The target is an ABM domain-containing protein from Pseudomonas.

Target sequence: MSSTASNSIRIRAAQGRADELGEHLNQLLATLRQAPGCLGYELRRDHLDPQRWSVHGQWRSAAEMQAHFNLPAAQGFIDLLARRLACALDFDH

Starting nanobody, numbered sequentially along the chain: QWQLVESGGGLVQAGGSLRLSCTASGFTVSNNYVGWYRQTAGNEREWVAFIYNDGRTIYADSVKGRFTISRDNAKNTVYLQMNSLKPEDTAVYYCATIGGGPDGRPFYWGQGTPVTVSS

Predicted starting complex, target first:
Amino acid sequence: MSSTASNSIRIRAAQGRADELGEHLNQLLATLRQAPGCLGYELRRDHLDPQRWSVHGQWRSAAEMQAHFNLPAAQGFIDLLARRLACALDFDH
Amino acid sequence: QWQLVESGGGLVQAGGSLRLSCTASGFTVSNNYVGWYRQTAGNEREWVAFIYNDGRTIYADSVKGRFTISRDNAKNTVYLQMNSLKPEDTAVYYCATIGGGPDGRPFYWGQGTPVTVSS
Repeated sequence: MSSTASNSIRIRAAQGRADELGEHLNQLLATLRQAPGCLGYELRRDHLDPQRWSVHGQWRSAAEMQAHFNLPAAQGFIDLLARRLACALDFDH
Repeated sequence: QWQLVESGGGLVQAGGSLRLSCTASGFTVSNNYVGWYRQTAGNEREWVAFIYNDGRTIYADSVKGRFTISRDNAKNTVYLQMNSLKPEDTAVYYCATIGGGPDGRPFYWGQGTPVTVSS
């Protein structure tokens, strides 16, 4: 394979909803892991700030990761804001 | 290549209004999720508003009822109308889009436009 790609997303839970956010993230990631080229997604809770979750995805290629974020992933993560489960999203490089 | 350019920031008195613009090149704003974030010195960027590709809008609680996000597809531009401004709204405002650009990145930012609300 010529190159793999990765993504990182940090999500801050709405006040009092950090556990619930984690449950929804597990459900979302179970679906997103099925995307073509997805090698895996990891979900971690920040030990220093328990209101913060992060996800790290690994991809067979940048092109497959790009296709993933054009529709299904963008919808899923933005919906966390719309449902008031999250109050912030931060997508790193 | 994808670019976002913000404009419309400036100095305004509390209670006043500003309209920020975000013009895209390299992609069509109606095919993407476009939003506004803001950042004060020493703090993380804070989400303000998003407009979905289908035109639905969502807002952070701190701005709901005062700010309106909108889109002009003919100009490939997204706006943030900011009314009833407060000193707490002082920040650098960034336009952002979520989507896989040419390098596979899920997220693109503009350069930012500073807004200062004086009391």

All structures and mutation effects described here were computed, not measured.

The first step combined Y59D and G100N. Both original residues made backbone hydrogen bonds, Tyr59 to the target's Arg84 and Gly100 to its Gln66 and Asn70. Predicted affinity held level, and the starting design remained the baseline. Asp59 kept the backbone bond and Asn100 still engaged both partners, so the interface probably saw little difference.

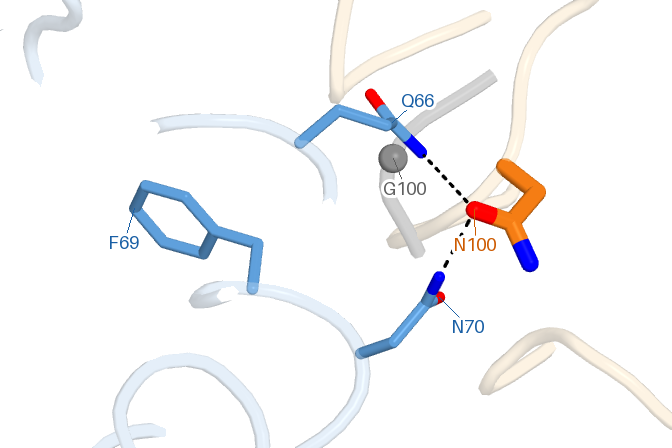
G100N beside target Gln66, Phe69 and Asn70, with the old residue gray, the new one orange and the target's residues blue. In every panel, a dashed line is a polar contact in that particular model; the text follows the consensus of the predictions, so the two can differ.

Next came P106F, at a CDR3 proline resting against target Phe69 and Phe91. The design came out even in the prediction and was not kept. The new ring also reached target Asn7, Met65 and His93; the contacts do not explain why this brought no benefit.

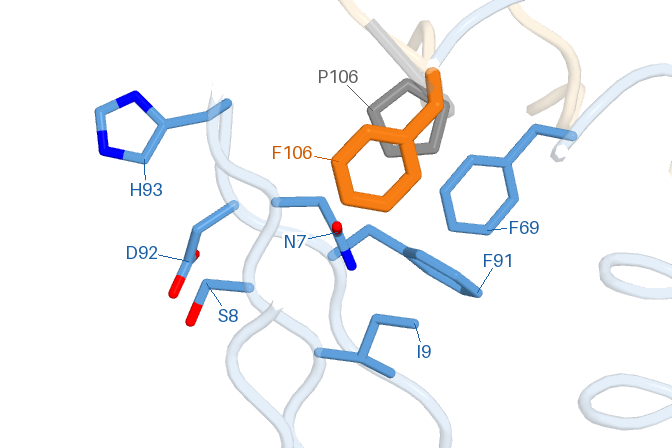
P106F with target Asn7, Phe69, Phe91 and His93.

F50W enlarged a CDR2 ring that lay against target Leu81. It was predicted to strengthen binding and became the baseline. Trp50 exchanged that contact for target Ile78 and Phe91, suggesting that the longer indole usefully bridged the hydrophobic faces of a helix and a strand.

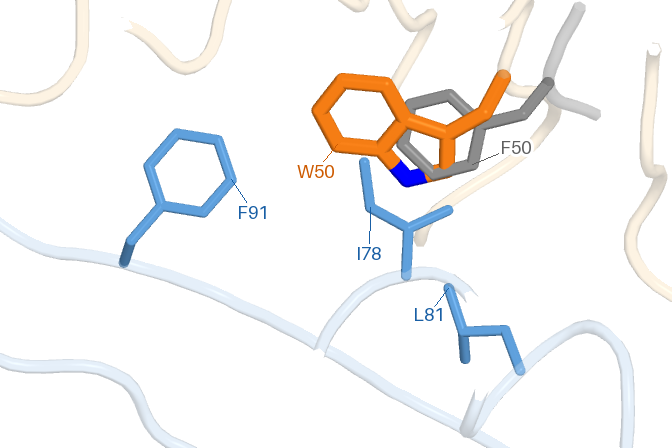
F50W among target Ile78, Leu81 and Phe91.

R56Q and G101I changed two peripheral residues: Arg56 grazed target Gln75 and Asp79, and Gly101 brushed target Gln66. Predicted affinity fell. Gln56 found no lasting partner, and Ile101 made a backbone hydrogen bond to Gln66 while the binder's Gly100 lost its own. Either removing a positive charge near Asp79 or restricting the loop could have been responsible.

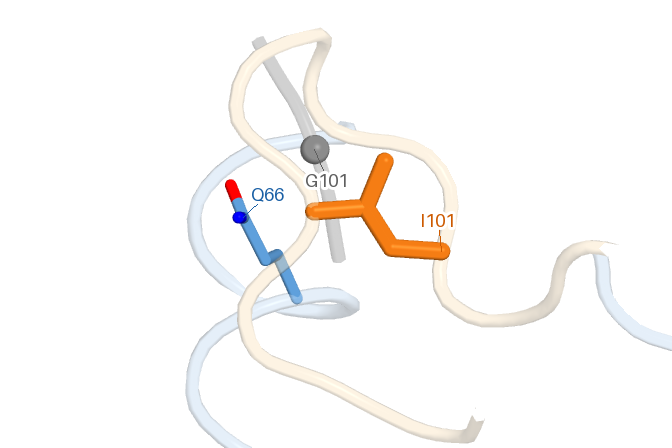
G101I next to target Gln66.

The following step paired Y52F with G99S. Tyr52, in CDR2, leaned on target Ile78 and hydrogen-bonded to Asp79, while Gly99 skimmed target Phe69 and Asn70. The pair came out far behind in the prediction, with no reliable placement on the target. Phenylalanine lacks the hydroxyl that bonded to Asp79, a plausible cause, although serine may also have disturbed CDR3.

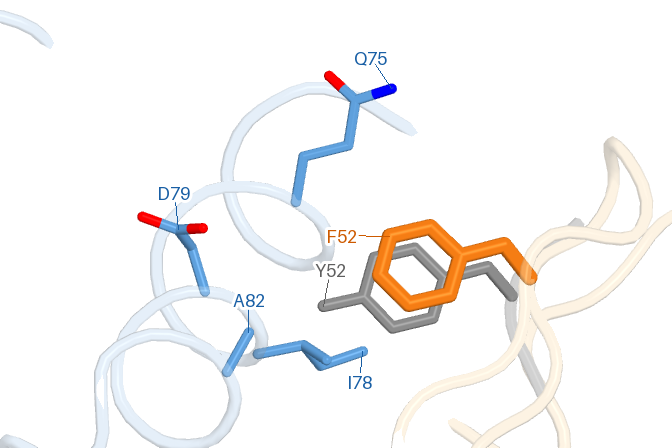
Y52F with target Gln75, Ile78, Asp79 and Ala82.

G100D and G101N replaced adjacent CDR3 glycines, the first bonded through its backbone to target Gln66 and Asn70, the second just reaching Gln66. Together they were predicted to weaken binding greatly. Asp100 lay against Gln66 without either hydrogen bond, though the Asn101 backbone picked one up. The added charge, or the loss of two flexible residues at once, may have been hard to accommodate.

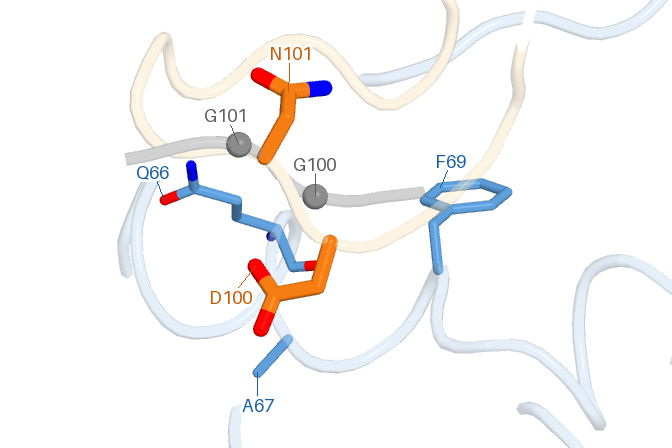
G100D and G101N near target Gln66, Ala67 and Phe69, with the old binder laid onto the new pose.

Y33L was then tried with R105K. In CDR1, Tyr33 covered Ala74, Gln75 and Ile78 of a target helix; in CDR3, Arg105 made only glancing contact with target His93. Predicted affinity rose, and both mutations joined Trp50 in the baseline. Leu33 retained Gln75 and Ile78, and Lys105 had no consistent partner. The contacts offer no clear explanation, and neither mutation can take the credit alone.

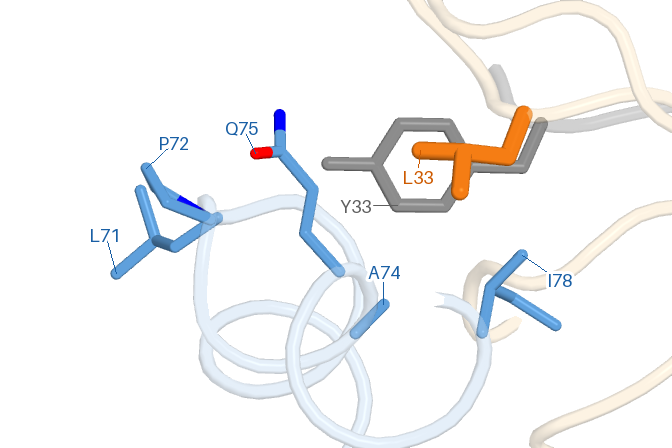
Y33L facing target Ala74, Gln75 and Ile78.

W50F put phenylalanine back where the indole spanned target Ile78 and Phe91. Predicted affinity fell sharply. Phe50 touched target Ile78 and Leu81 but missed Phe91, and the binder's Arg45 lost a salt bridge to target Asp90. This single reversal supported the idea that position 50 needed to reach across to the strand.

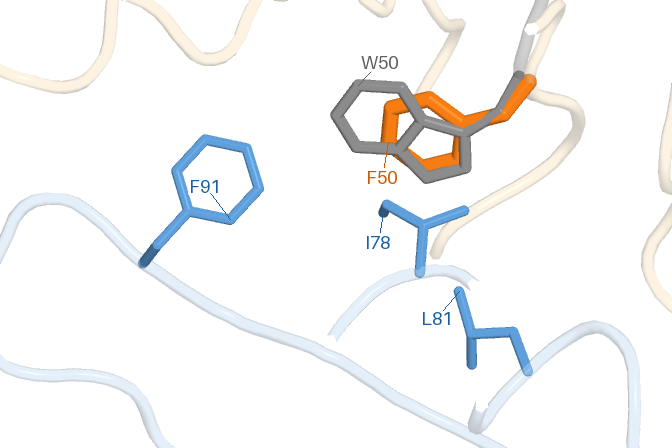
W50F among target Ile78, Leu81 and Phe91.

Another step coupled W50F with N31T, altering both the bridge between target Ile78 and Phe91 and a CDR1 asparagine with no regular contact. This design came out well behind the baseline in the prediction. Thr31 only grazed target Asn70, while Phe50 again missed Phe91 and the binder's Arg45 salt bridge was lost. Threonine apparently could not make up for the smaller ring.

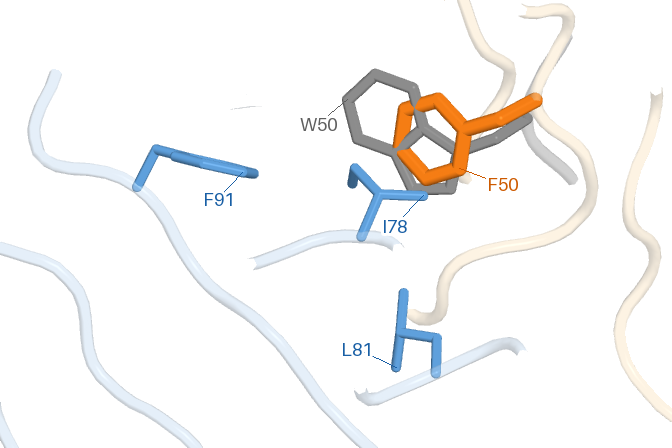
W50F in the double mutant, with target Ile78, Leu81 and Phe91.

I58M changed a CDR2 residue seated against target Leu81 and Ala82. On its own it was predicted to weaken binding severely, leaving no trustworthy structure to inspect. Both side chains are hydrophobic, so shape may have mattered: branched isoleucine is compact and suits a strand, whereas methionine is longer and more flexible.

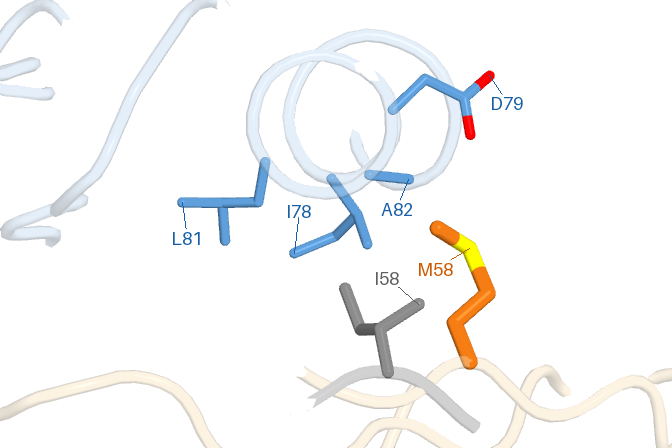
I58M near target Ile78, Leu81 and Ala82.

W50L and G100M replaced the indole on target Ile78 and Phe91 and the glycine whose backbone bonded to target Gln66. Predicted affinity fell steeply, and the binding arrangement became uncertain. Leucine was probably too short to replace tryptophan, though the effect of methionine could not be separated out.

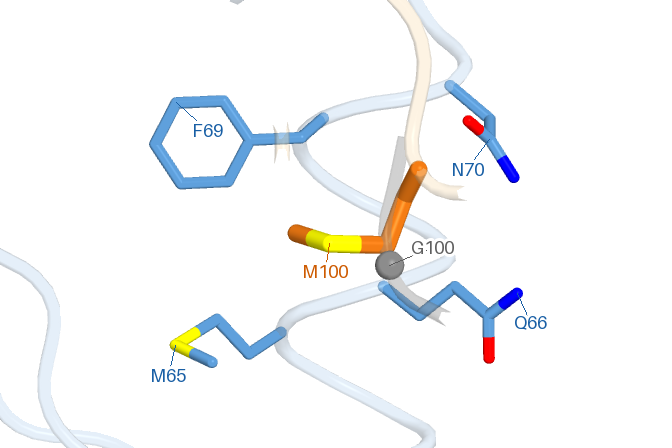
G100M beside target Met65, Gln66, Phe69 and Asn70.

P106L and F107R altered neighboring CDR3 residues. Pro106 now touched target Asn7, Met65 and Phe69, and Phe107 touched target Ile9, Phe69 and Phe91. The variant came out behind in the prediction. Leu106 met only Phe91, Arg107 made no persistent contact, and the binder's Trp50 lost Phe91. A likely reading is that this largely hydrophobic patch was left without a ring to cover it.

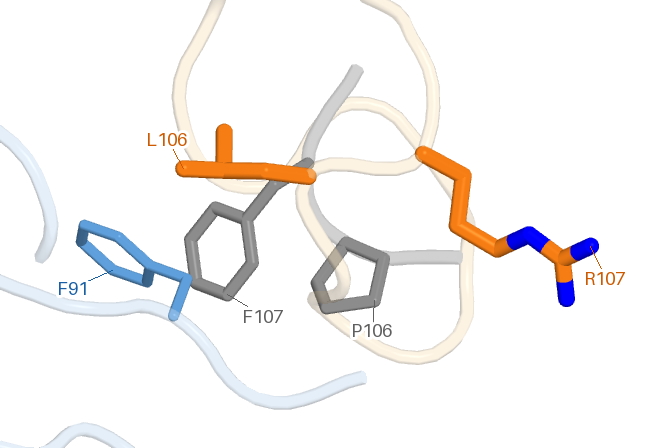
P106L and F107R by target Phe91, with the old binder superimposed on the new pose.

P106F and G107's predecessor mutation, F107G, then changed the same two residues on the same patch. This combination was predicted to strengthen binding greatly and became the baseline. Phe106 contacted target Asn7, Ile9, Met65, Phe69, Phe91, Asp92 and His93, and its backbone hydrogen-bonded to that of His93; Gly107 merely brushed Phe91. Since P106F alone had been neutral, albeit in the starting design, removing the neighboring ring probably gave Phe106 the room or backbone freedom to settle in.

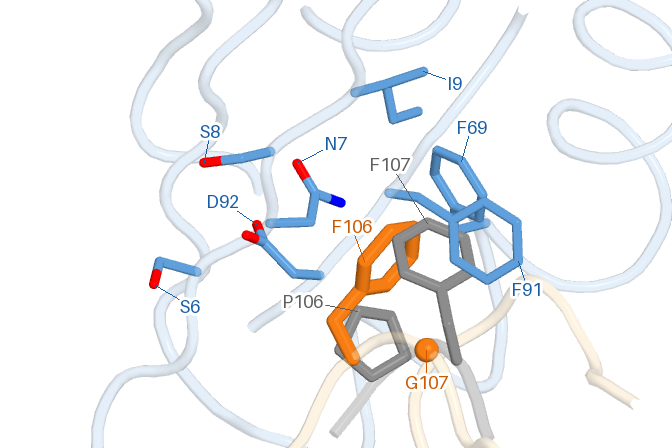
P106F and F107G with target Asn7, Ile9, Phe69, Phe91 and Asp92.

G107Y placed a ring where glycine had scarcely met target Phe91. The prediction put it far behind. Tyr107 lay against Phe91, but the binder's framework gave up contacts with the target strand: Tyr37 with Phe91, Arg45's packing against Asp90, and Trp47's hydrogen bond to Cys87. A second ring beside Phe106 seemed to crowd the interface.

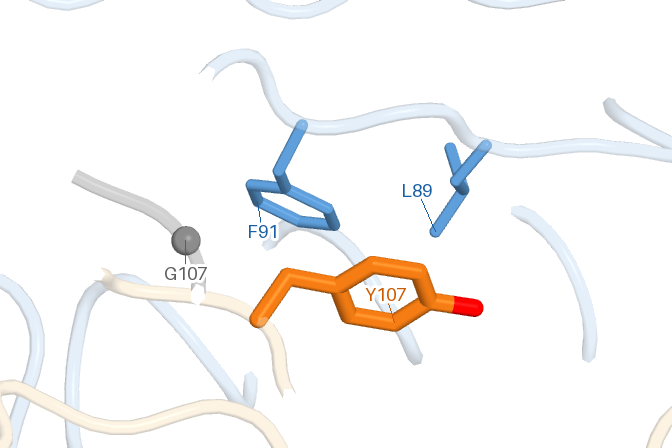
G107Y next to target Leu89 and Phe91.

P102H changed a CDR3 proline in light contact with target Ala62 and Gln66. It was predicted to weaken binding. His102 gained a hydrogen bond to Gln66, but the binder's Tyr37 and Phe106 lost touch with target Phe91 and Asp92, respectively. Proline may have been worth more for shaping the loop than histidine was for its bond.

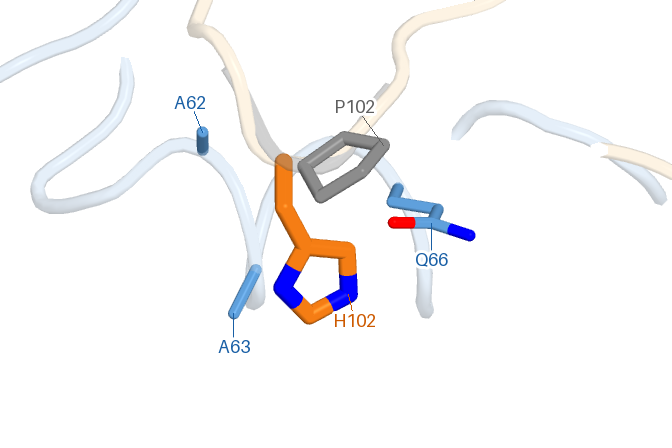
P102H beside target Ala62, Ala63 and Gln66.

G100L added a side chain to the glycine whose backbone now bonded to target Asn70. Predicted affinity fell. Leu100 reached target Ala5, Ala62, Met65 and Gln66 and made backbone bonds to Gln66 and Asn70, while the binder's Tyr37 lost target Phe91. The richer local contacts do not account for the decline; fitting leucine in may have strained the loop.

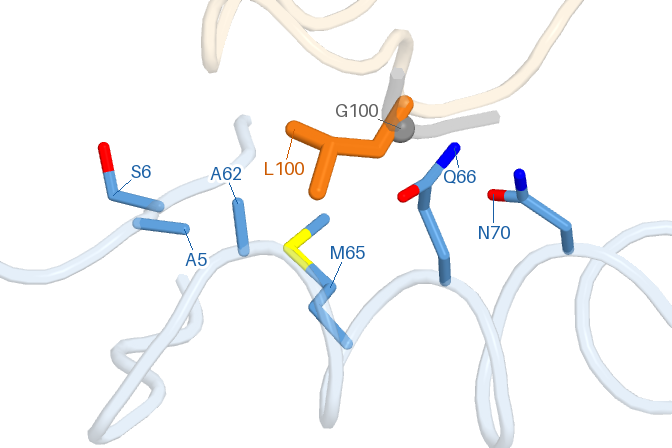
G100L among target Ala5, Ala62, Met65, Gln66 and Asn70.

Y52N came together with G100T. Tyr52 lay along target Gln75, Ile78 and Asp79, bonding to both the side chain and backbone of Asp79, and Gly100 bonded to target Asn70. The pair came out behind in the prediction. Asn52 engaged only Gln75, whereas Thr100 kept the Asn70 bond and touched target Met65 and Gln66. Losing the tyrosine's reach seems a likely cost, but threonine may have contributed.

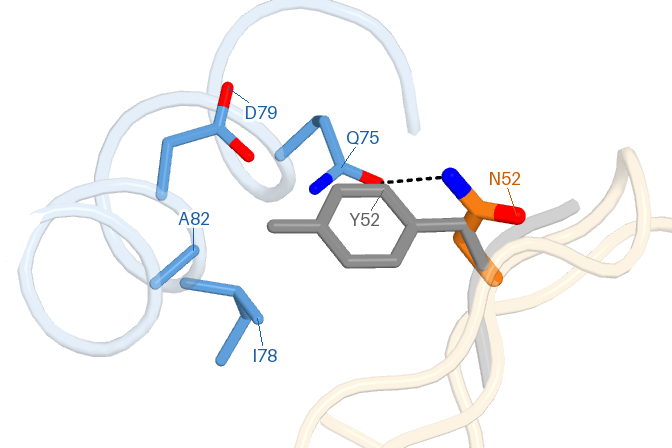
Y52N with target Gln75, Ile78, Asp79 and Ala82.

W50L and F106S replaced two aromatics, Trp50 on target Ile78 and Phe91, and Phe106 on the patch around target Ile9, Phe69 and Phe91. A large fall in predicted affinity followed, and no dependable complex emerged. The smaller side chains presumably left both hydrophobic surfaces poorly covered, in unknown shares.

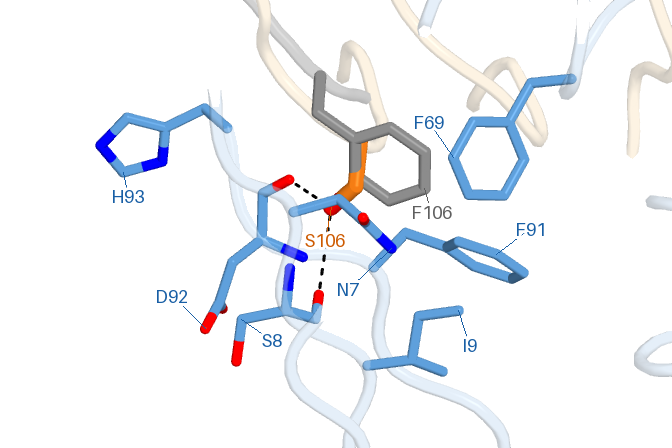
F106S near target Asn7, Ile9, Phe69, Phe91 and His93.

L33F put a ring in place of the leucine touching target Ala74, Gln75 and Ile78. Predicted binding was essentially unchanged, so leucine stayed. Phe33 additionally reached target Leu71, but target Asp79 lost its salt bridge with the binder's Arg56 and part of its contact with Tyr52. The gain and losses may have cancelled.

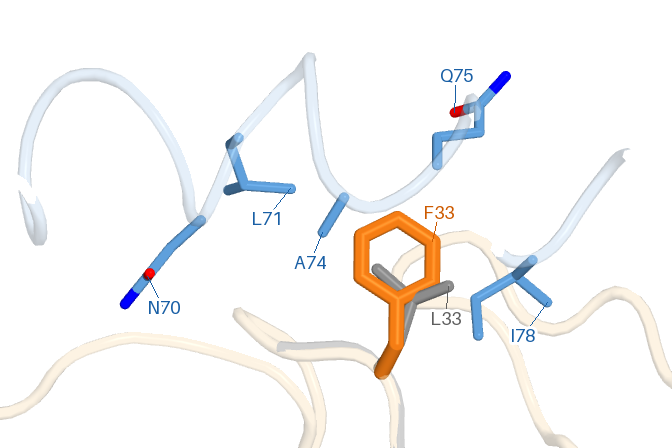
L33F facing target Leu71, Ala74, Gln75 and Ile78.

The best design overall carried Y33L, F50W, R105K, P106F and F107G. It came out far ahead of the start in the prediction, with a confidently modelled interface.

Final sequence: QWQLVESGGGLVQAGGSLRLSCTASGFTVSNNLVGWYRQTAGNEREWVAWIYNDGRTIYADSVKGRFTISRDNAKNTVYLQMNSLKPEDTAVYYCATIGGGPDGKFGYWGQGTPVTVSS

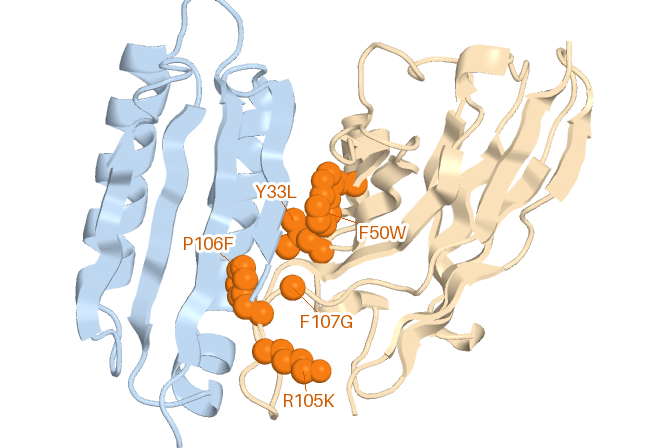
The final complex, with the target pale blue, the binder pale orange and the side chains that differ from the start as orange spheres.

The predictions favor a binder that covers the target's hydrophobic surface around Ile78, Phe69 and Phe91 with well-placed rings: tryptophan at binder position 50 to join helix and strand, and phenylalanine at 106 with glycine beside it at 107. Along the helix, they favor tyrosine at 52, which offers both a ring and a hydroxyl for target Asp79, and isoleucine at 58, while position 33 accepts leucine or phenylalanine. The binder's Tyr37, Arg45, Trp47 and Trp109 hydrogen-bond to the target strand's backbone, and its Glu44, Arg45, Arg56 and Asp61 supply salt bridges, though none of these was tested alone.

The changes to avoid are a smaller residue at 50, methionine at 58, a second ring at 107 beside Phe106, and histidine for Pro102. Glycine remains the safest choice at 99 through 101, where only asparagine at 100 appeared in a design that held level. Added contacts at one position often came with losses elsewhere, so the predictions favor side chains that fit without unsettling the rest of the interface.